Mutations in a nanobody against a decapod MD-2-related lipid-recognition protein

The chemical problem at this site is to cover exposed hydrophobic side chains while accommodating the glutamates and backbone polar groups that lie among them. The surface spans strands and loops of an MD-2-related lipid-recognition domain-containing protein from Decapoda, and the binder is a 112-residue nanobody (VHH). All structures and binding changes described here are computed, and none is measured.

Target sequence: MRGFFLVLLCWAAADASTLFQDCGSVGSDVELNVEGCTMPPCQLKRGEVVDVNFKFTSSKDSTGLEIEALANIGGIEFPWVGIDTNGCHYTSCPISAGSHVDWTLPVEILNEYPAISVVVTFKLVDDSGSSQACALLPATII

Starting nanobody: EVQLVESGGGLVQAGGSLRLSCVASGISLKNNLLAWYRQPPGNERDWVATIHEENTLYADSVKGRFTVSRDNAKNTLYLQMNSLEPEDTATYYCWDMNNRIWGQGTLVTVSS

Backbone model:
Amino acid sequence: MRGFFLVLLCWAAADASTLFQDCGSVGSDVELNVEGCTMPPCQLKRGEVVDVNFKFTSSKDSTGLEIEALANIGGIEFPWVGIDTNGCHYTSCPISAGSHVDWTLPVEILNEYPAISVVVTFKLVDDSGSSQACALLPATII
Amino acid sequence: EVQLVESGGGLVQAGGSLRLSCVASGISLKNNLLAWYRQPPGNERDWVATIHEENTLYADSVKGRFTVSRDNAKNTLYLQMNSLEPEDTATYYCWDMNNRIWGQGTLVTVSS
């Protein structure tokens, strides 16, 4: 009997998640997935739509979920305009404590955006004003 | 009807100054992310300056010479342009990013 030993080449499975800095998430098991980005700075090409996905376990009951997006440029914060801030359009509300939330926002990268480097703050804010998910993400608009 | 209308363009000699105005109607500029762009003859539209509340940001080519400001009572965005150079010759447009609305532009010509 001829035994063939297959050597499993175990590539370190690239996590589909995007690396980010947590900025005070009160939810647990927070994951961020920015389409086309594993390692920041994320390259955000103007004229495209980029899906931004959050997954987390909610720490409380909430009637709503608000999206806040800010762009920090050289230490100065600007609102990230052009997104739908009603998170209930992208997941079922109300949200129950302990429930898993899987939330995806299509973000349009406007041609009118300046081609600059930013640090984006994404927050998913519950009805008490707490950030269930909070992520800092370096990006470059190209 | 919602619109932005620029004014204050014209012919000026190098080293001179102009103040551009952008008056909004049908919308409020308060709390909006507002910007100036310019389109030099035969070129694409270039970003010049952004303002939101008290925060401003400038393209490197105009920093120190241009100042963006807003008067909420007059619903007007301003661009003060000092030390003008022939390279500043362009049609200047105001932009409201929240409403995605352009003005029609005002022509600035800087002669040497």

Numbering runs sequentially along each chain and follows no antibody scheme. Mutations always refer to the nanobody, and each variant is made from and compared with the best design so far, called the parent sequence.

At the start, the nanobody's CDR2 lies against target strand residues I73, I76, F78 and P79, and CDR1 meets target P79 and V81. CDR3 reaches target V81, E108, L110, E112 and Y113, while framework residues contact target E112 and P114.

Variant 1. Consider N55Y with L57H, which is predicted to worsen binding greatly. In the parent, N55 of CDR2 rests on target I76 and F78 and hydrogen-bonds to the backbone of target E77, while nanobody L57 covers target I73 and F78. The variant cannot be placed reliably, so its contacts are unknown. A bulky tyrosine may disrupt the hydrogen bond, or a polar histidine may suit the hydrophobic patch poorly. Neither mutation is kept.

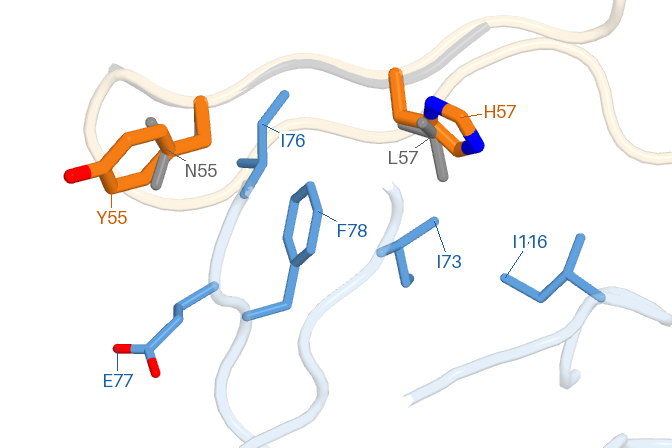
L57H and N55Y overlaid on the parent's pose near target I73, I76, E77, F78 and I116, with old side chains gray, new ones orange and target residues blue. In every panel, a dashed line is a polar contact in that particular model; some don't hold up in repeat predictions, and the text doesn't count them.

Variant 2. Predicted affinity for H52I with T56V: a steep decline from the parent sequence. In CDR2, H52 lies against target F78 and P79, whereas T56 only grazes target I76 and F78. No dependable binding pose emerges for the variant. Losing the flat histidine ring is the likelier cause, given its closer involvement, but the pair does not separate the two effects. Both are discarded.

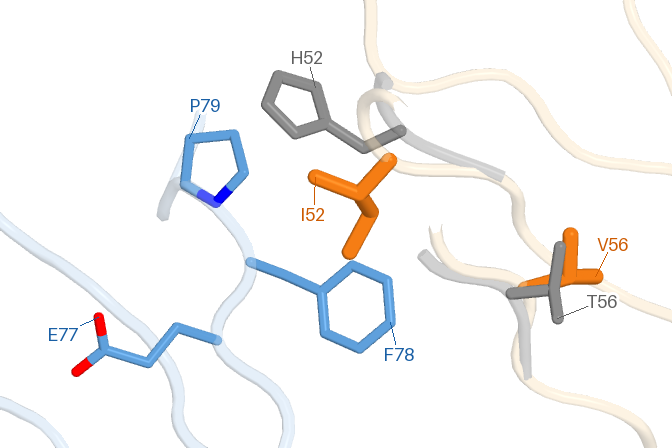
H52I and T56V overlaid on the parent's pose beside target E77, F78 and P79.

Variant 3. For H52Q, the predicted outcome is a large loss of affinity. The pose is again uncertain, this time through position 52 alone. Glutamine retains hydrogen-bonding groups but has no ring, which suggests that the shape of histidine matters against target F78 and P79. H52 stays.

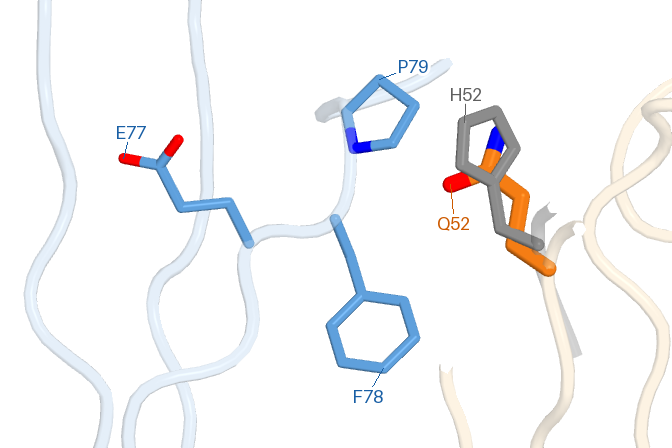
H52Q beside target E77, F78 and P79.

Variant 4. Set against the parent sequence, the M97F variant is predicted to bind tighter. M97 in CDR3 contacts target V81 and Y113; phenylalanine keeps these and extends to target L110 and E112. Elsewhere, framework Y37 now leans on target E112, and nanobody R100 loses touch with target L110. A broad, rigid ring plausibly covers these loop residues better than a flexible methionine. M97F is carried forward.

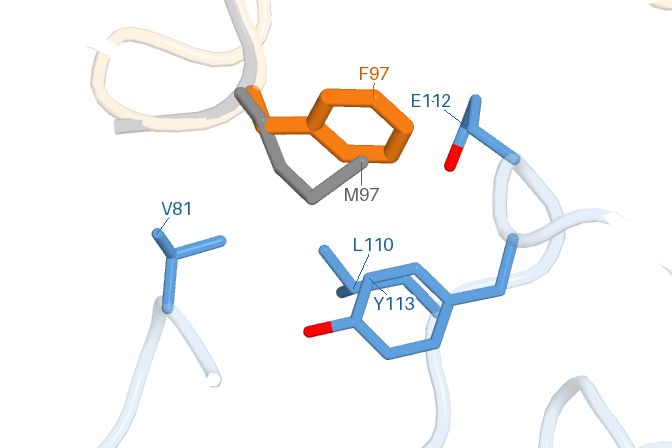
M97F among target V81, L110, E112 and Y113.

Variant 5. N55V and W95R, when placed in the parent sequence, shift predicted binding very unfavorably. They replace the asparagine bonded to the target E77 backbone and the CDR3 tryptophan lying against target E112. Arginine could in principle pair with that glutamate, but no trustworthy pose is available to show it. Either replacement may be responsible, and both are dropped.

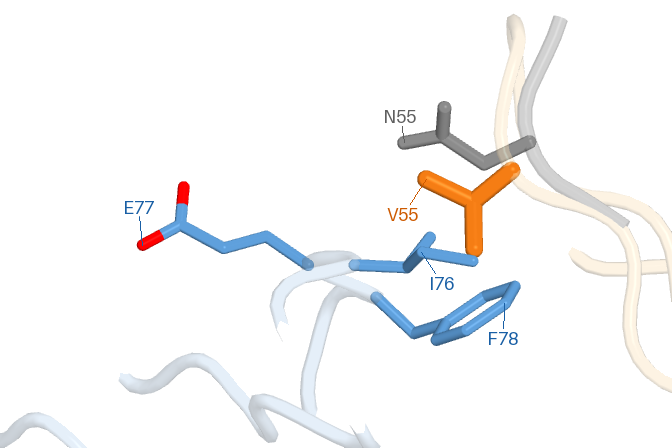
N55V overlaid on the parent's pose near target I76, E77 and F78.

Variant 6. According to the model, N32H with L33V likely enhances binding. Position 32 in CDR1 makes no stable target contact with either side chain. At position 33, leucine touches target F78, P79 and V81, while the smaller valine touches only P79. Meanwhile, nanobody R100 regains target L110 and forms a hydrogen bond to the backbone of target G82. A trimmer CDR1 may let CDR3 settle better, although neither mutation can be credited separately. Both enter the parent sequence.

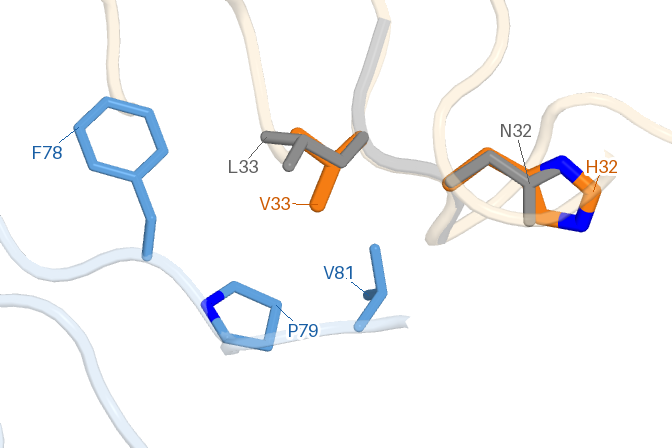
L33V and N32H with target F78, P79 and V81.

Variant 7. Consider W95H with R100I, which is expected to weaken binding severely. The parent's R100, in CDR3, forms a salt bridge with target E108, bonds to the target G82 backbone and lies along target L110. Isoleucine cannot supply those polar side-chain interactions, and histidine at 95 offers target E112 less surface than tryptophan. With the variant's pose unresolved, these explanations remain inferences. The parent is retained.

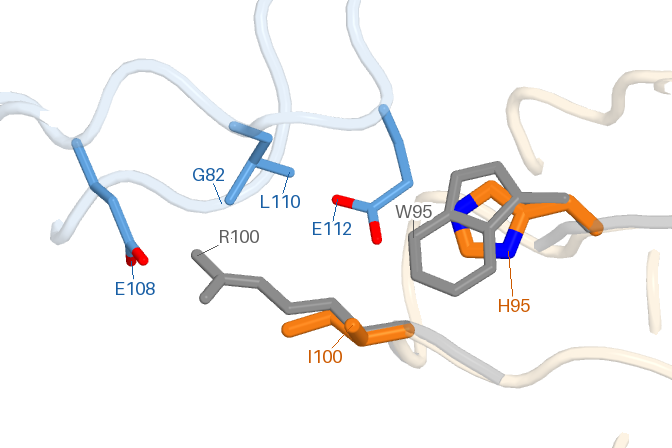
R100I and W95H overlaid on the parent's pose near target G82, E108, L110 and E112.

Variant 8. Predicted affinity for T50I with T56I: an improvement over the parent sequence. T50 in CDR2 contacts target F78, and isoleucine reaches both F78 and target P114. Position 56 remains peripheral, skimming target I76 and F78. The gain comes despite nanobody N55 losing target F78, F97 losing target V81, and R100 losing its bond to target G82. A nonpolar bridge between the target's strand and loop is a plausible cause, though I56 may contribute. Both mutations are carried forward.

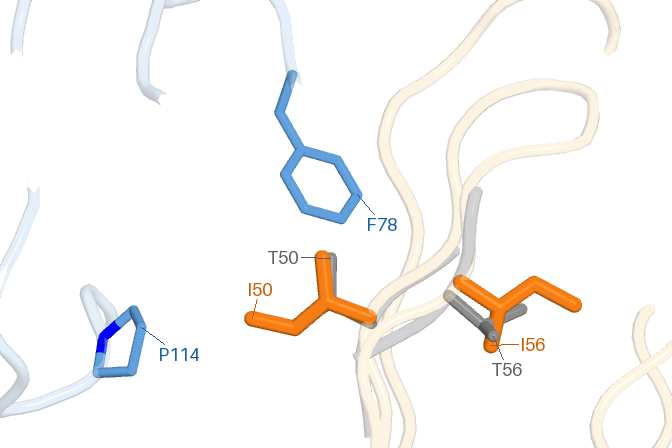
T50I and T56I with target F78 and P114.

Variant 9. For L57F with N98L, the predicted outcome is a large loss of affinity. Phenylalanine at 57 touches the same target residues as leucine, namely I73, I76 and F78. In CDR3, N98 sits against target V81, whereas leucine only brushes V81 and G82. These modest contact changes do not readily explain so large a loss. Neither mutation is kept.

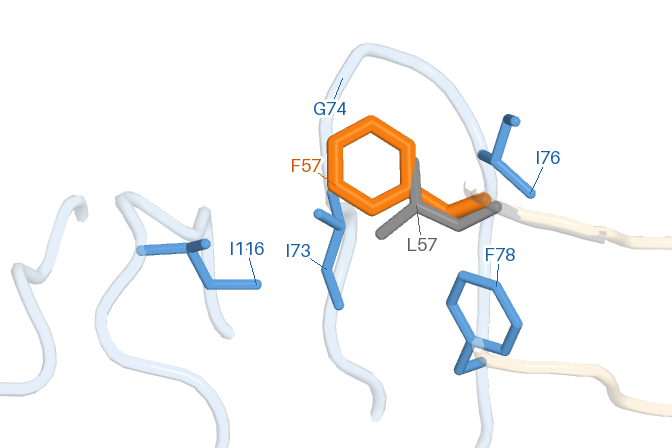
L57F near target I73, G74, I76, F78 and I116.

Variant 10. Set against the parent sequence, the R100D variant is predicted to bind far more weakly. The salt bridge to target E108 and the contact with target L110 disappear, and the aspartate lies near the like charge of target E112. Nanobody W95 gains target Y113, while V33 loses the contact with target V81 that it has in this parent. Lost attraction and added repulsion together probably account for the result. R100 stays.

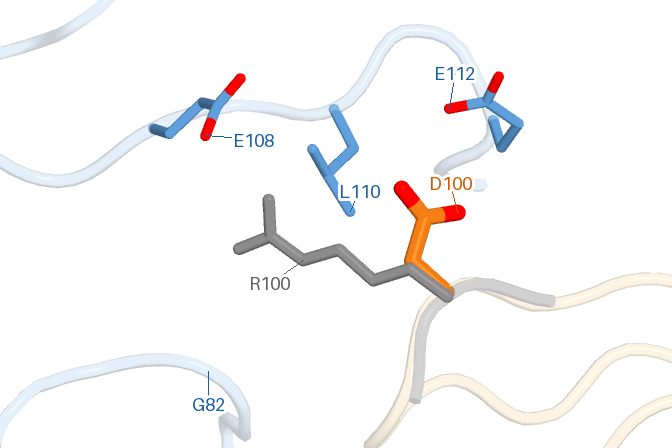
R100D near target G82, E108, L110 and E112.

Variant 11. N55R and L57V, when placed in the parent sequence, leave predicted binding about where it was. Arginine at 55 preserves both the contact with target I76 and the hydrogen bond to the target E77 backbone. Valine at 57 gives up target I76 but still covers I73 and F78. The important interactions appear to survive, although opposing effects could also cancel. The parent is unchanged.

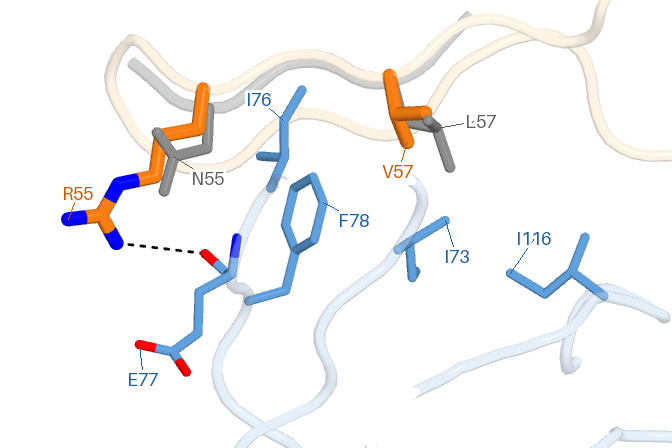
L57V and N55R beside target I73, I76, E77, F78 and I116.

Variant 12. According to the model, I50T with H52Y likely diminishes binding. Returning to threonine at 50 keeps target F78 but loses target P114. Tyrosine at 52 meets target F78 and P79, as histidine does, and nanobody N55 and F97 recover target F78 and V81, respectively. The decline fits a role for the P114 contact, but a cost from the larger ring cannot be excluded. Both mutations are discarded.

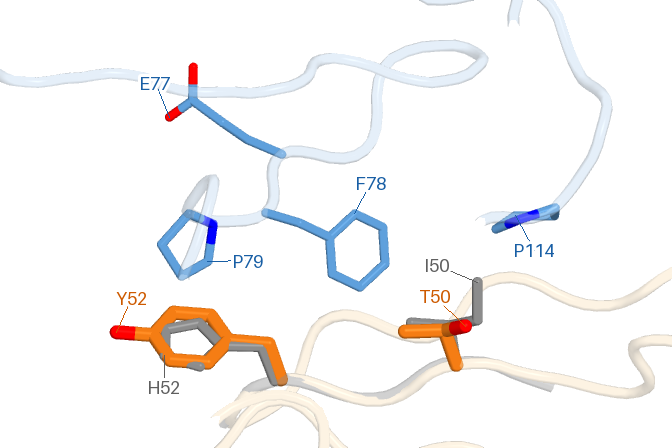
H52Y and I50T with target E77, F78, P79 and P114.

Variant 13. Consider I50K, which is predicted to worsen binding drastically. Lysine replaces the isoleucine between target F78 and P114, and the model finds no convincing pose. Burying a charge between these nonpolar rings is probably costly. I50 stays.

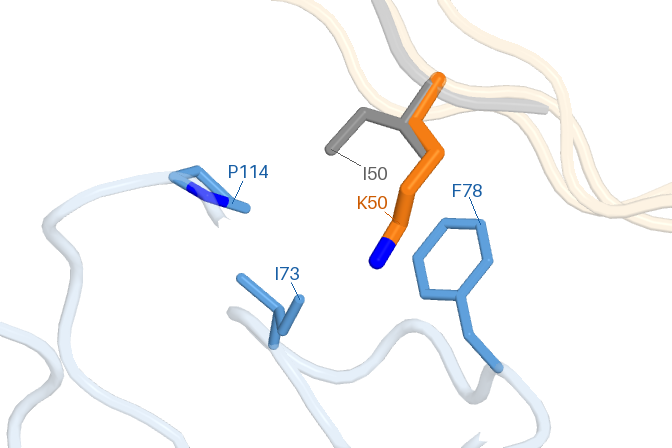
I50K overlaid on the parent's pose near target I73, F78 and P114.

Variant 14. Predicted affinity for I50L with W95K: a decline from the parent sequence. Leucine holds target F78 but misses P114, suggesting that side-chain shape matters as well as hydrophobicity. Lysine at 95 stays against target E112 and adds a salt bridge to it, while nanobody N55 regains target F78. These additions evidently do not offset the cost of one or both replacements, and neither is kept.

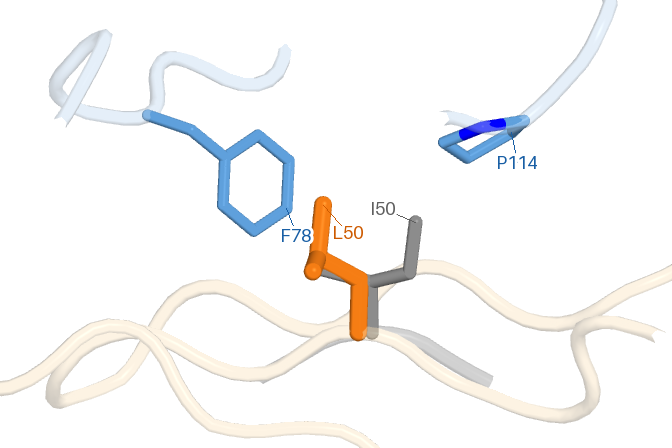
I50L beside target F78 and P114.

Variant 15. For N55T, the predicted outcome is a loss of affinity. Threonine keeps target I76 and adds F78, but the hydrogen bond to the target E77 backbone is gone. That bond seems worth more than the extra packing, consistent with the neutral result when R55 preserves it. N55 stays.

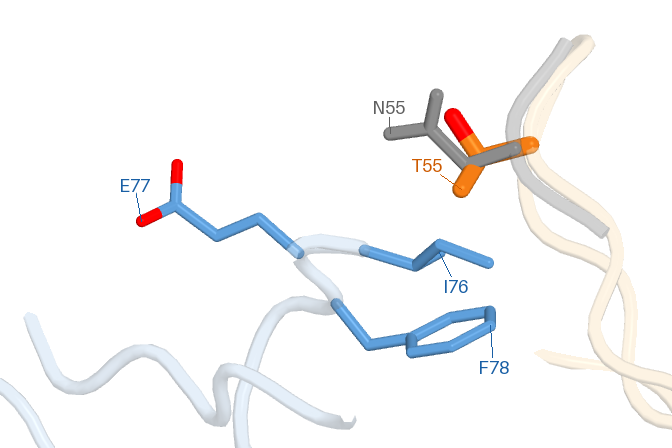
N55T beside target I76, E77 and F78.

The best design overall is variant 8, which carries N32H, L33V, T50I, T56I and M97F. It is predicted to bind far better than the starting nanobody, and its interface is modelled with confidence.

Final nanobody: EVQLVESGGGLVQAGGSLRLSCVASGISLKNHVLAWYRQPPGNERDWVAIIHEENILYADSVKGRFTVSRDNAKNTLYLQMNSLEPEDTATYYCWDFNNRIWGQGTLVTVSS

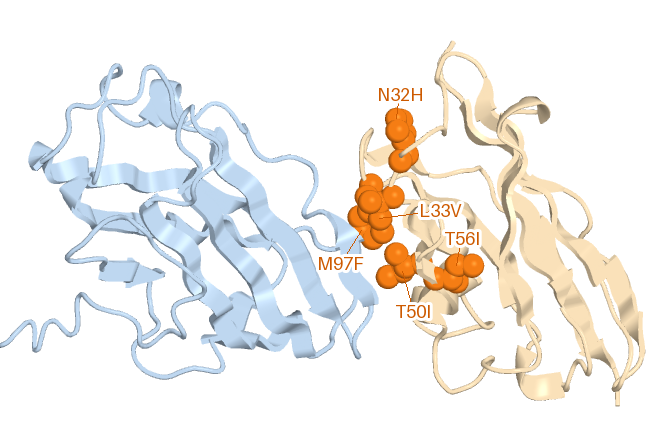
The final complex, with the target pale blue, the nanobody pale orange and side chains that differ from the start shown as orange spheres.

The predictions favor well-fitted nonpolar coverage of this target, secured by specific polar interactions. Around target F78, they favor isoleucine at nanobody position 50 to reach target P114, histidine at 52 against target P79, and an aliphatic residue at 57 over target I73. Position 55 does best with a side chain that preserves the bond to the target E77 backbone. Valine at 33 and asparagine at 98 cover target V81 in the final model.

At the target's E108–I116 stretch, the predictions favor phenylalanine at nanobody position 97 against Y113 and arginine at 100 paired with E108. Nanobody Y37, W95 and W102 surround target E112, and W47 covers target P114 and I116, although the three framework residues are untested and W95 is changed only in pairs. The clearest things to avoid are lysine at 50, glutamine at 52, threonine at 55 and a negative charge at 100.